User: The target is a BrnT family toxin from a Candidatus Aminicenantes bacterium: MKKVRFEWNKRKDLANFRNHGVAFDEAKTVFYDENAIEFYDEDHSLKEVRFLMIGLSSKLRILLVSYTVMEGKDEDIIRIISCRKATKNEQKIYFERLI
The starting nanobody, numbered sequentially, is: QVQLVESGGGLVQAGGSLRLSCGASGTGSRINEMGWYRQASGKQRELVASITRLQRPEYADSVKGRFTISRDNAKNTVYLQMNSLKPEDTAVYYCKATDYTLRDARDYWGQGTQVTVSS

A model of the two together, with the target as the first chain:
């Protein structure tokens, strides 16, 4: 398996927790949810490709995580940009995809 | 705007191997899922294997253990290693790519490449 490393701006992490109640340390756990769903973020992919992931965190809540990926030979680097709890409609998408 | 180019098909004897490749051009870095479907003469197109950007593969029961799908996200290319080929694997093999946003999903198809397995 290819290694994955997470990075983020510490100030953005603190601001995200204050504004949304979600730390990036929790957000990264969504990437280990085998049922997580990745989407292309067409609204914010102007200069660089951005993705969204809907998945279950280690605290048993469904999150939406915004990120970019730098793909390398030996590892991928996932840079977390923001995260929040998934909306009702986003949770519906997640649960309808299970099975 | 995504174009898929397949290669690697051909004629092979039963028991042999082939490796299919499919590269995505354009904005291929946004492709969430890539895979292979096949259609034998007179039959419906069926899934062979698919794989997500997260490296999560799925296989048809008829090919499990013989075929391996892999994906190079940096090259936006999907590969299908086909081992222990049988005459029943003879078909046109189509590459498929799907991108999704929260609002929609878009499918792209290749033109197909013929695989013929002789007995």
């Amino acid at each position: 398996m290819k290694k994955v490393r997470f990075e983020w701006n510490k100030r953005k992490d603190l601001a995200n927790f204050r504004n949304h109640g979600v730390a990036f340390d929790e957000a990264k756990t969504v990437f280990y949810d085998e049922n997580a769903i990745e989407f292309y973020d067409e609204d914010h992919s102007l200069k660089e490709v951005r993705f969204l992931m809907i998945g279950l965190s280690s605290k048993l809540r469904i999150l939406l995580v915004s990120y970019t990926v730098m793909e390398g030979k030996d590892e991928d680097i996932i840079r977390i940009i923001s995260c929040r709890k998934a909306t009702k409609n986003e949770q519906k998408i997640y649960f309808e995809r299970l099975i | 705007q995504v174009q898929l180019v397949e290669s690697g098909g051909g004629l092979v004897q039963a028991g042999g191997s082939l490796r299919l490749s499919c590269g995505a051009s354009g904005t291929g870095s946004r492709i969430n899922e890539m895979g292979w479907y096949r259609q034998a003469s007179g039959k419906q197109r069926e899934l062979v294997a698919s794989i997500t950007r997260l490296q999560r593969p799925e296989y048809a029961d008829s090919v499990k253990g013989r075929f391996t799908i892999s994906r190079d996200n940096a090259k936006n290319t999907v590969y299908l290693q086909m081992n222990s080929l049988k005459p029943e694997d003879t078909a046109v093999y189509y590459c498929k790519a799907t991108d999704y946003t929260l609002r929609d999903a878009r499918d792209y198809w290749g033109q197909g490449t013929q695989v013929t397995v002789s007995s």

Model: All structures and effects here are computed rather than measured, with each outcome drawn from comparing how predicted interfaces score.

User: The binder's R53, in CDR2, lies against the target's E38 and F51 and forms salt bridges with E38 and E71. What does R53→W do?

Model: The mutant ranks worse than the starting design. It has no reliably predicted pose, which suggests that this interface depends on the salt bridges.

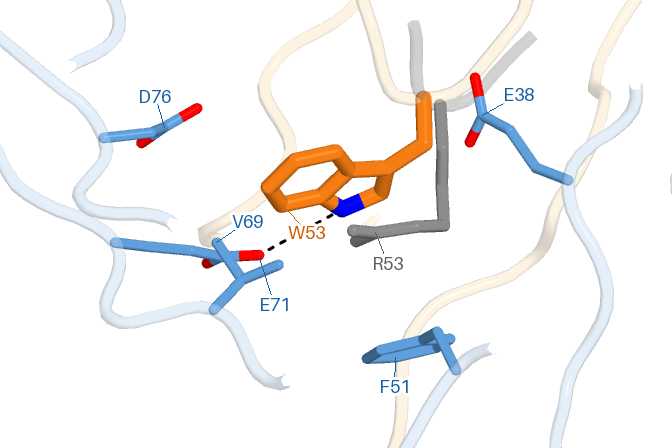
R53→W near the target's E38, F51 and E71, with the old side chain gray, the new one orange and target residues blue. The close-ups each come from a single predicted structure, whose polar contacts are dashed; the description keeps to bonds found in a majority of the models.

User: What about R53→L, at the same spot?

Model: Computed binding goes down, and the binder's placement is again uncertain. Leucine cannot pair with the glutamates either, and the remaining contacts may be too weak to compensate.

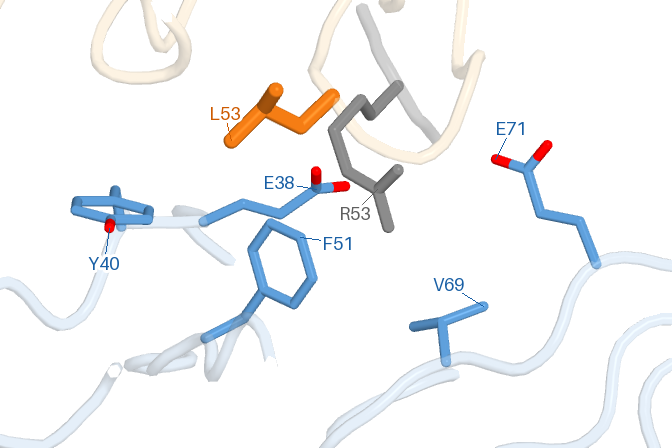
R53→L beside the target's E38, F51 and E71.

User: In CDR3, L102 touches the target's F39 and L52. How does L102→S fare?

Model: It is far inferior by the score. No dependable pose emerges, probably because a small polar serine cannot cover that hydrophobic patch.

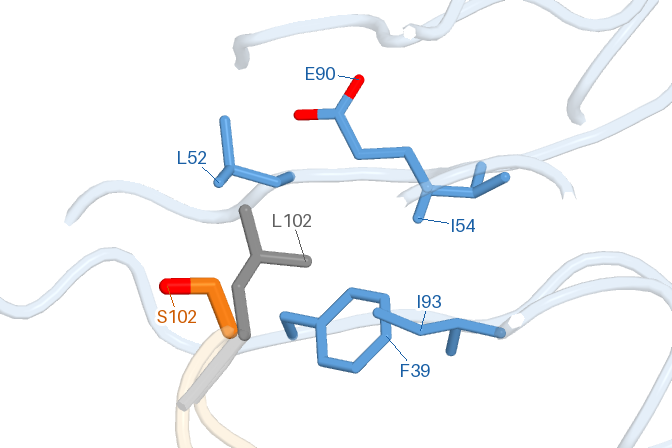
L102→S with the target's F39, L52 and I54.

User: L54, in CDR2, rests on the target's M53. What happens with L54→F?

Model: Predicted binding is reduced. The phenylalanine finds no consistent partner, although the binder's Y100 gains a hydrogen bond to the target's R97. The ring may be too bulky to sit as leucine does.

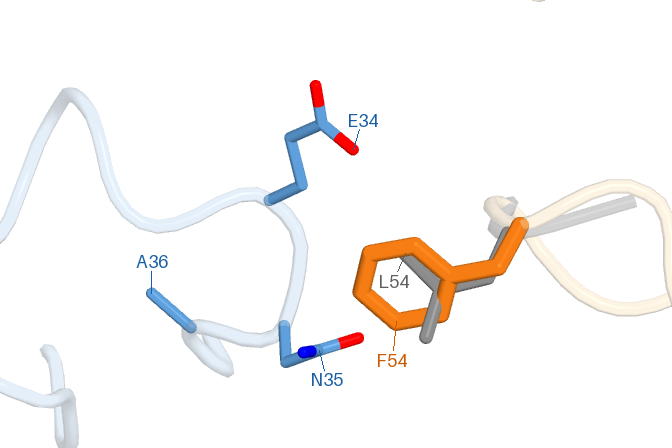
L54→F near the target's E34, N35 and A36, with the old binder laid onto the new pose.

User: N32, in CDR1, hydrogen-bonds to the backbone and side chain of the target's E38. What does N32→I give?

Model: Computed binding goes up, and this mutant becomes the template, the design that receives the next edit. Isoleucine nestles against the target's E38, F39, Y40 and F51. Burying a nonpolar side chain on this aromatic surface seems worth more than hydrogen bonds that water can also supply.

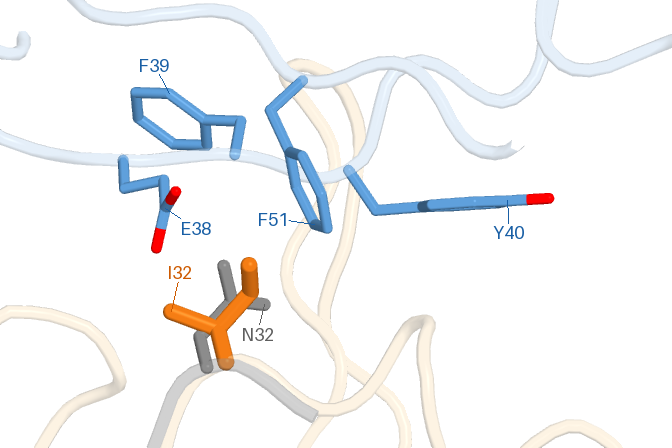
N32→I among the target's E38, F39, Y40 and F51.

User: Returning to the leucine on the target's F39 and L52, what about L102→Y?

Model: It ranks far worse than the template. Tyrosine keeps both partners and adds packing and a hydrogen bond with the target's E90, so the contacts do not explain the drop. Together with serine, it suggests a site suited to a medium-sized nonpolar residue.

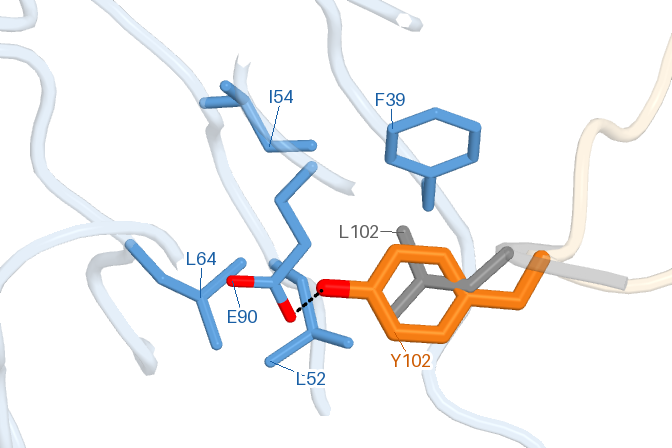
L102→Y with the target's F39, L52 and E90.

User: With I32 in the template, R53 still touches the target's F51 and pairs with E38 and E71. What does R53→W do here?

Model: Predicted binding is improved, and the edit joins the template. Tryptophan lies against the target's F51, V69 and E71, while the binder's R103 gains packing against the target's E42. The same edit ranks worse without I32, so I32 plausibly anchors the binder enough to trade salt bridges for a broad ring.

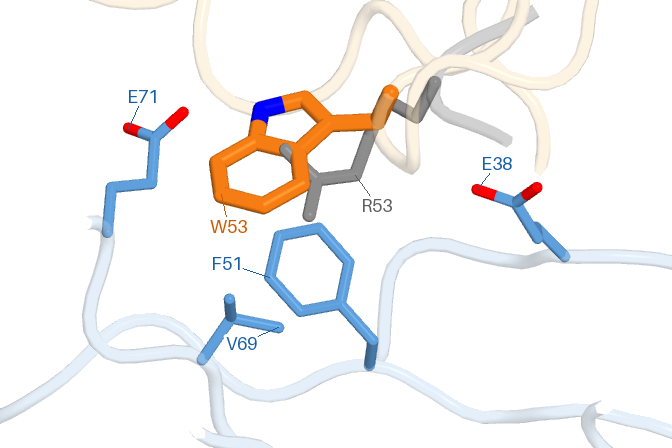
R53→W beside the target's E38, F51, V69 and E71.

User: The template's L54 now meets the target's F31, E38 and Y67, and its backbone hydrogen-bonds to E38. How does L54→F fare in this setting?

Model: Computed binding goes down sharply. The ring also reaches the target's M53 and I78, but the binder's W53 leaves the target's F51, and framework residue N73 loses its hydrogen bond to the target's E71. The extra bulk probably displaces its neighbors.

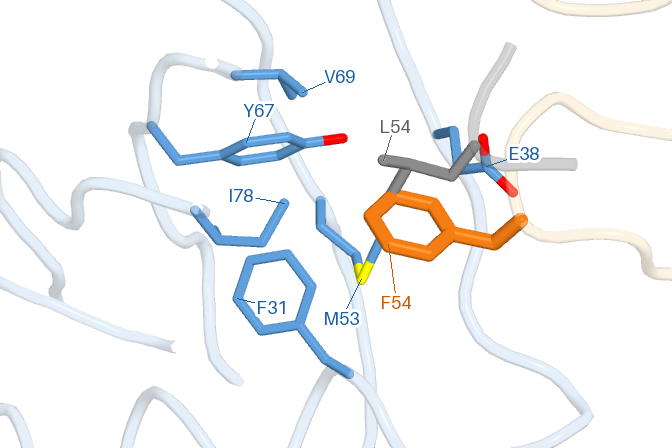
L54→F among the target's F31, M53, Y67 and I78.

User: T101, in CDR3, contacts the target's Y40 and E42. What is the effect of T101→R?

Model: It is expected to hurt. Arginine forms a salt bridge with E42 but gives up Y40, and the binder's R103 stops packing against E42. The two arginines may compete for one glutamate.

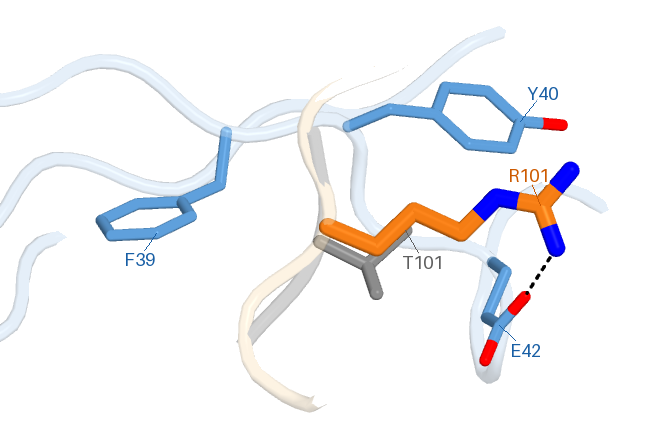
T101→R near the target's Y40 and E42.

User: R30, in CDR1, leans on the target's Y40 and forms a salt bridge with E42. What about R30→P?

Model: This mutant is superior by the score and becomes the template. Proline touches the target's Y40, V49 and F51, and the binder's S29 now meets Y40 too, though its R103 loses packing against the target's E42. The compact ring probably suits this nonpolar surface and may also stiffen the loop.

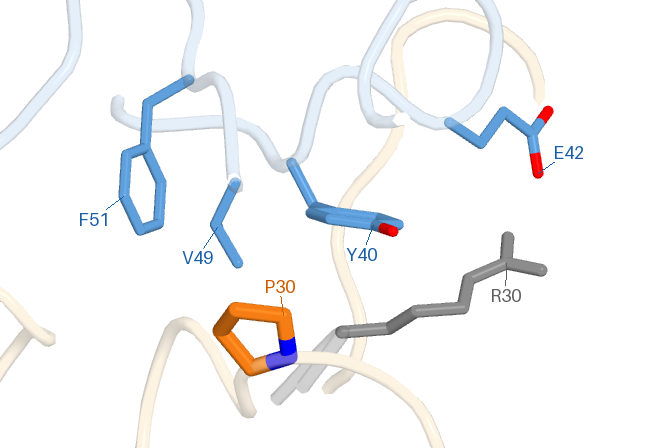
R30→P with the target's Y40, E42, V49 and F51.

User: And S29→N, at that serine next to the target's Y40?

Model: Predicted binding is essentially unchanged, so S29 stays. Asparagine keeps the contact and adds a hydrogen bond to Y40, which may merely replace one with water.

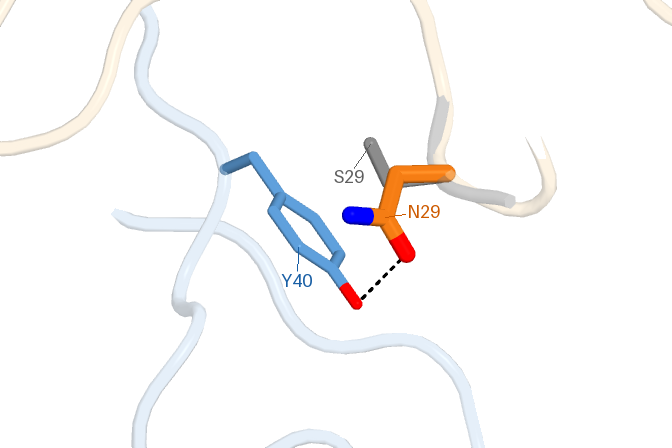
S29→N beside the target's Y40.

User: The template's W53 covers the target's F51, V69 and E71. What happens on reverting it with W53→R?

Model: The mutant ranks far worse. Arginine touches F51 and pairs with E71, but the binder's T52 and the backbone of its L54 lose their hydrogen bonds to the target's E38, and T52 loses its packing there too. In this template, tryptophan appears to hold CDR2 in position.

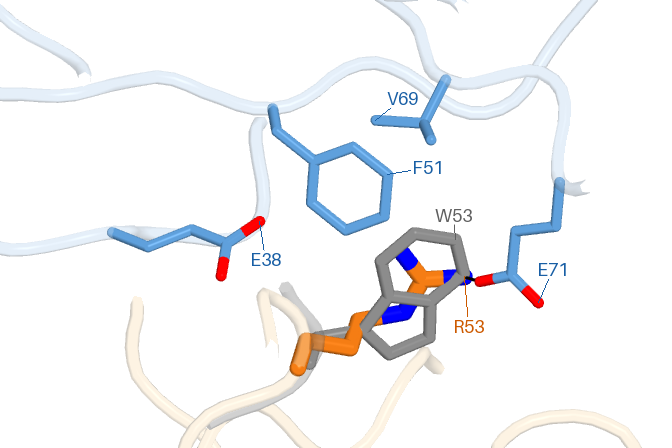
W53→R near the target's E38, F51, V69 and E71.

User: The binder's I32 sits against the target's E38, F39, Y40 and F51. How does I32→D do?

Model: Predicted binding is greatly reduced, and the binder cannot be placed with confidence. Aspartate would put a negative charge on an aromatic surface beside E38, likely costing packing and adding repulsion.

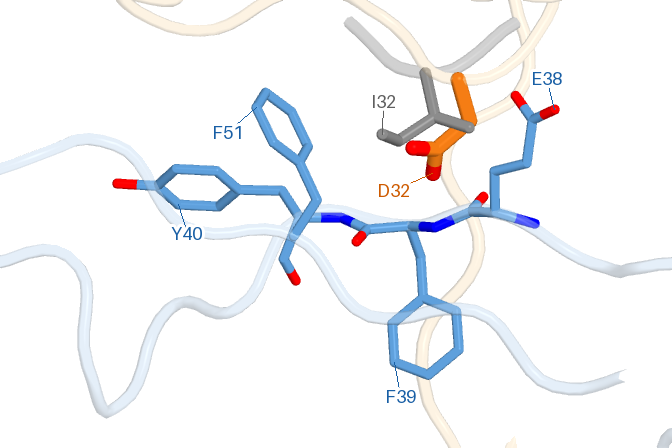
I32→D among the target's E38, F39, Y40 and F51.

User: Y100, in CDR3, touches the target's F39 and R97 and shares a backbone-to-backbone hydrogen bond with its Y40. What does Y100→F change?

Model: It ranks about level with the template, which keeps Y100. Phenylalanine preserves all those contacts, so the hydroxyl seems dispensable.

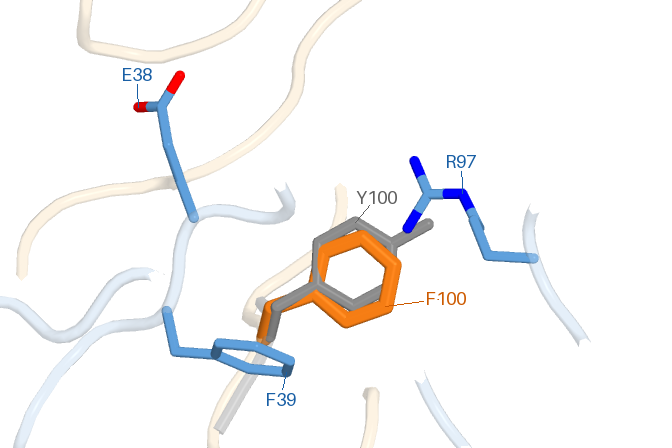
Y100→F with the target's F39 and R97.

User: And Y100→T, which takes the ring away from the target's F39 and R97?

Model: Computed binding hardly moves, and Y100 again stays. Threonine loses R97 but retains F39 and the backbone bond to Y40, suggesting that the main chain matters more here than the ring.

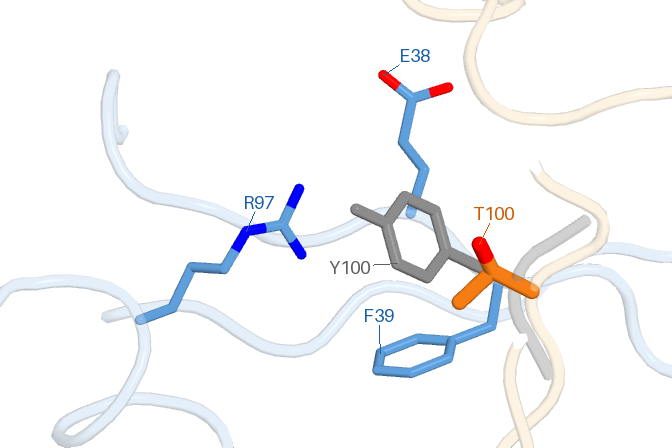
Y100→T near the target's F39 and R97.

User: R56, in CDR2, hydrogen-bonds to the backbone of the target's D33 and forms a salt bridge with E38. What about R56→K?

Model: The two are about equal by the score, so R56 remains. Lysine drops the salt bridge and bonds to the backbone of the target's D33 and A36. Either positive side chain seems able to serve this loop.

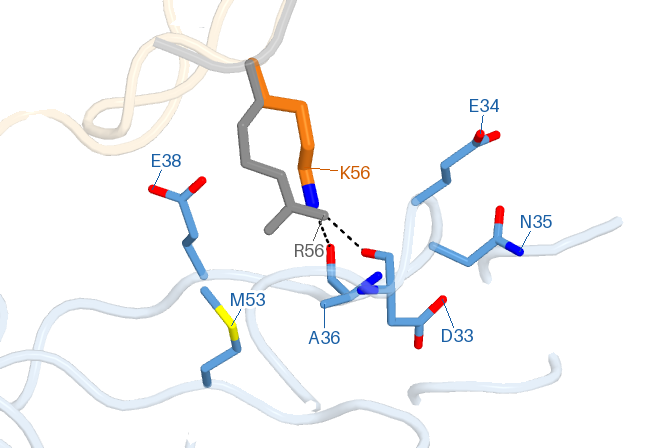
R56→K beside the target's D33, A36 and E38.

User: Which design ranks best overall, and what does this target want from a binder?

Model: The best carries R30→P + N32→I + R53→W and ranks far better than the start, with a confidently predicted interface: QVQLVESGGGLVQAGGSLRLSCGASGTGSPIIEMGWYRQASGKQRELVASITWLQRPEYADSVKGRFTISRDNAKNTVYLQMNSLKPEDTAVYYCKATDYTLRDARDYWGQGTQVTVSS

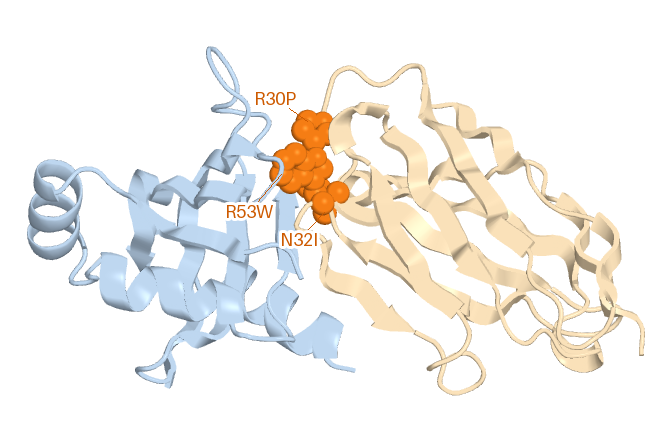
The whole final complex, with the target pale blue, the binder pale orange and the side chains that differ from the start as orange spheres.

The predictions favor nonpolar cover for the target's strand surface around F39, Y40 and F51. That means proline at binder position 30, isoleucine at 32 and, once I32 is present, tryptophan at 53. They also favor leucine at 54, against the target's F31 and Y67, and at 102, against its F39 and L52.

Polar contacts surround this core. The binder's T52, L54 backbone and R56 engage the target's E38, while its N73 bonds to the target's E71 and its R103 pairs with the target's E42 and D43. Of these, T52, N73 and R103 are untested by edits. Binder position 100 keeps its backbone bond with tyrosine, phenylalanine or threonine, 29 accepts asparagine, and 56 accepts lysine.

The predictions disfavor aspartate at 32, phenylalanine at 54, arginine at 101, serine or tyrosine at 102, and a return to arginine at 53 in the final design. Added contacts alone do not ensure better predicted binding, and an edit's effect can reverse when another part of the interface changes.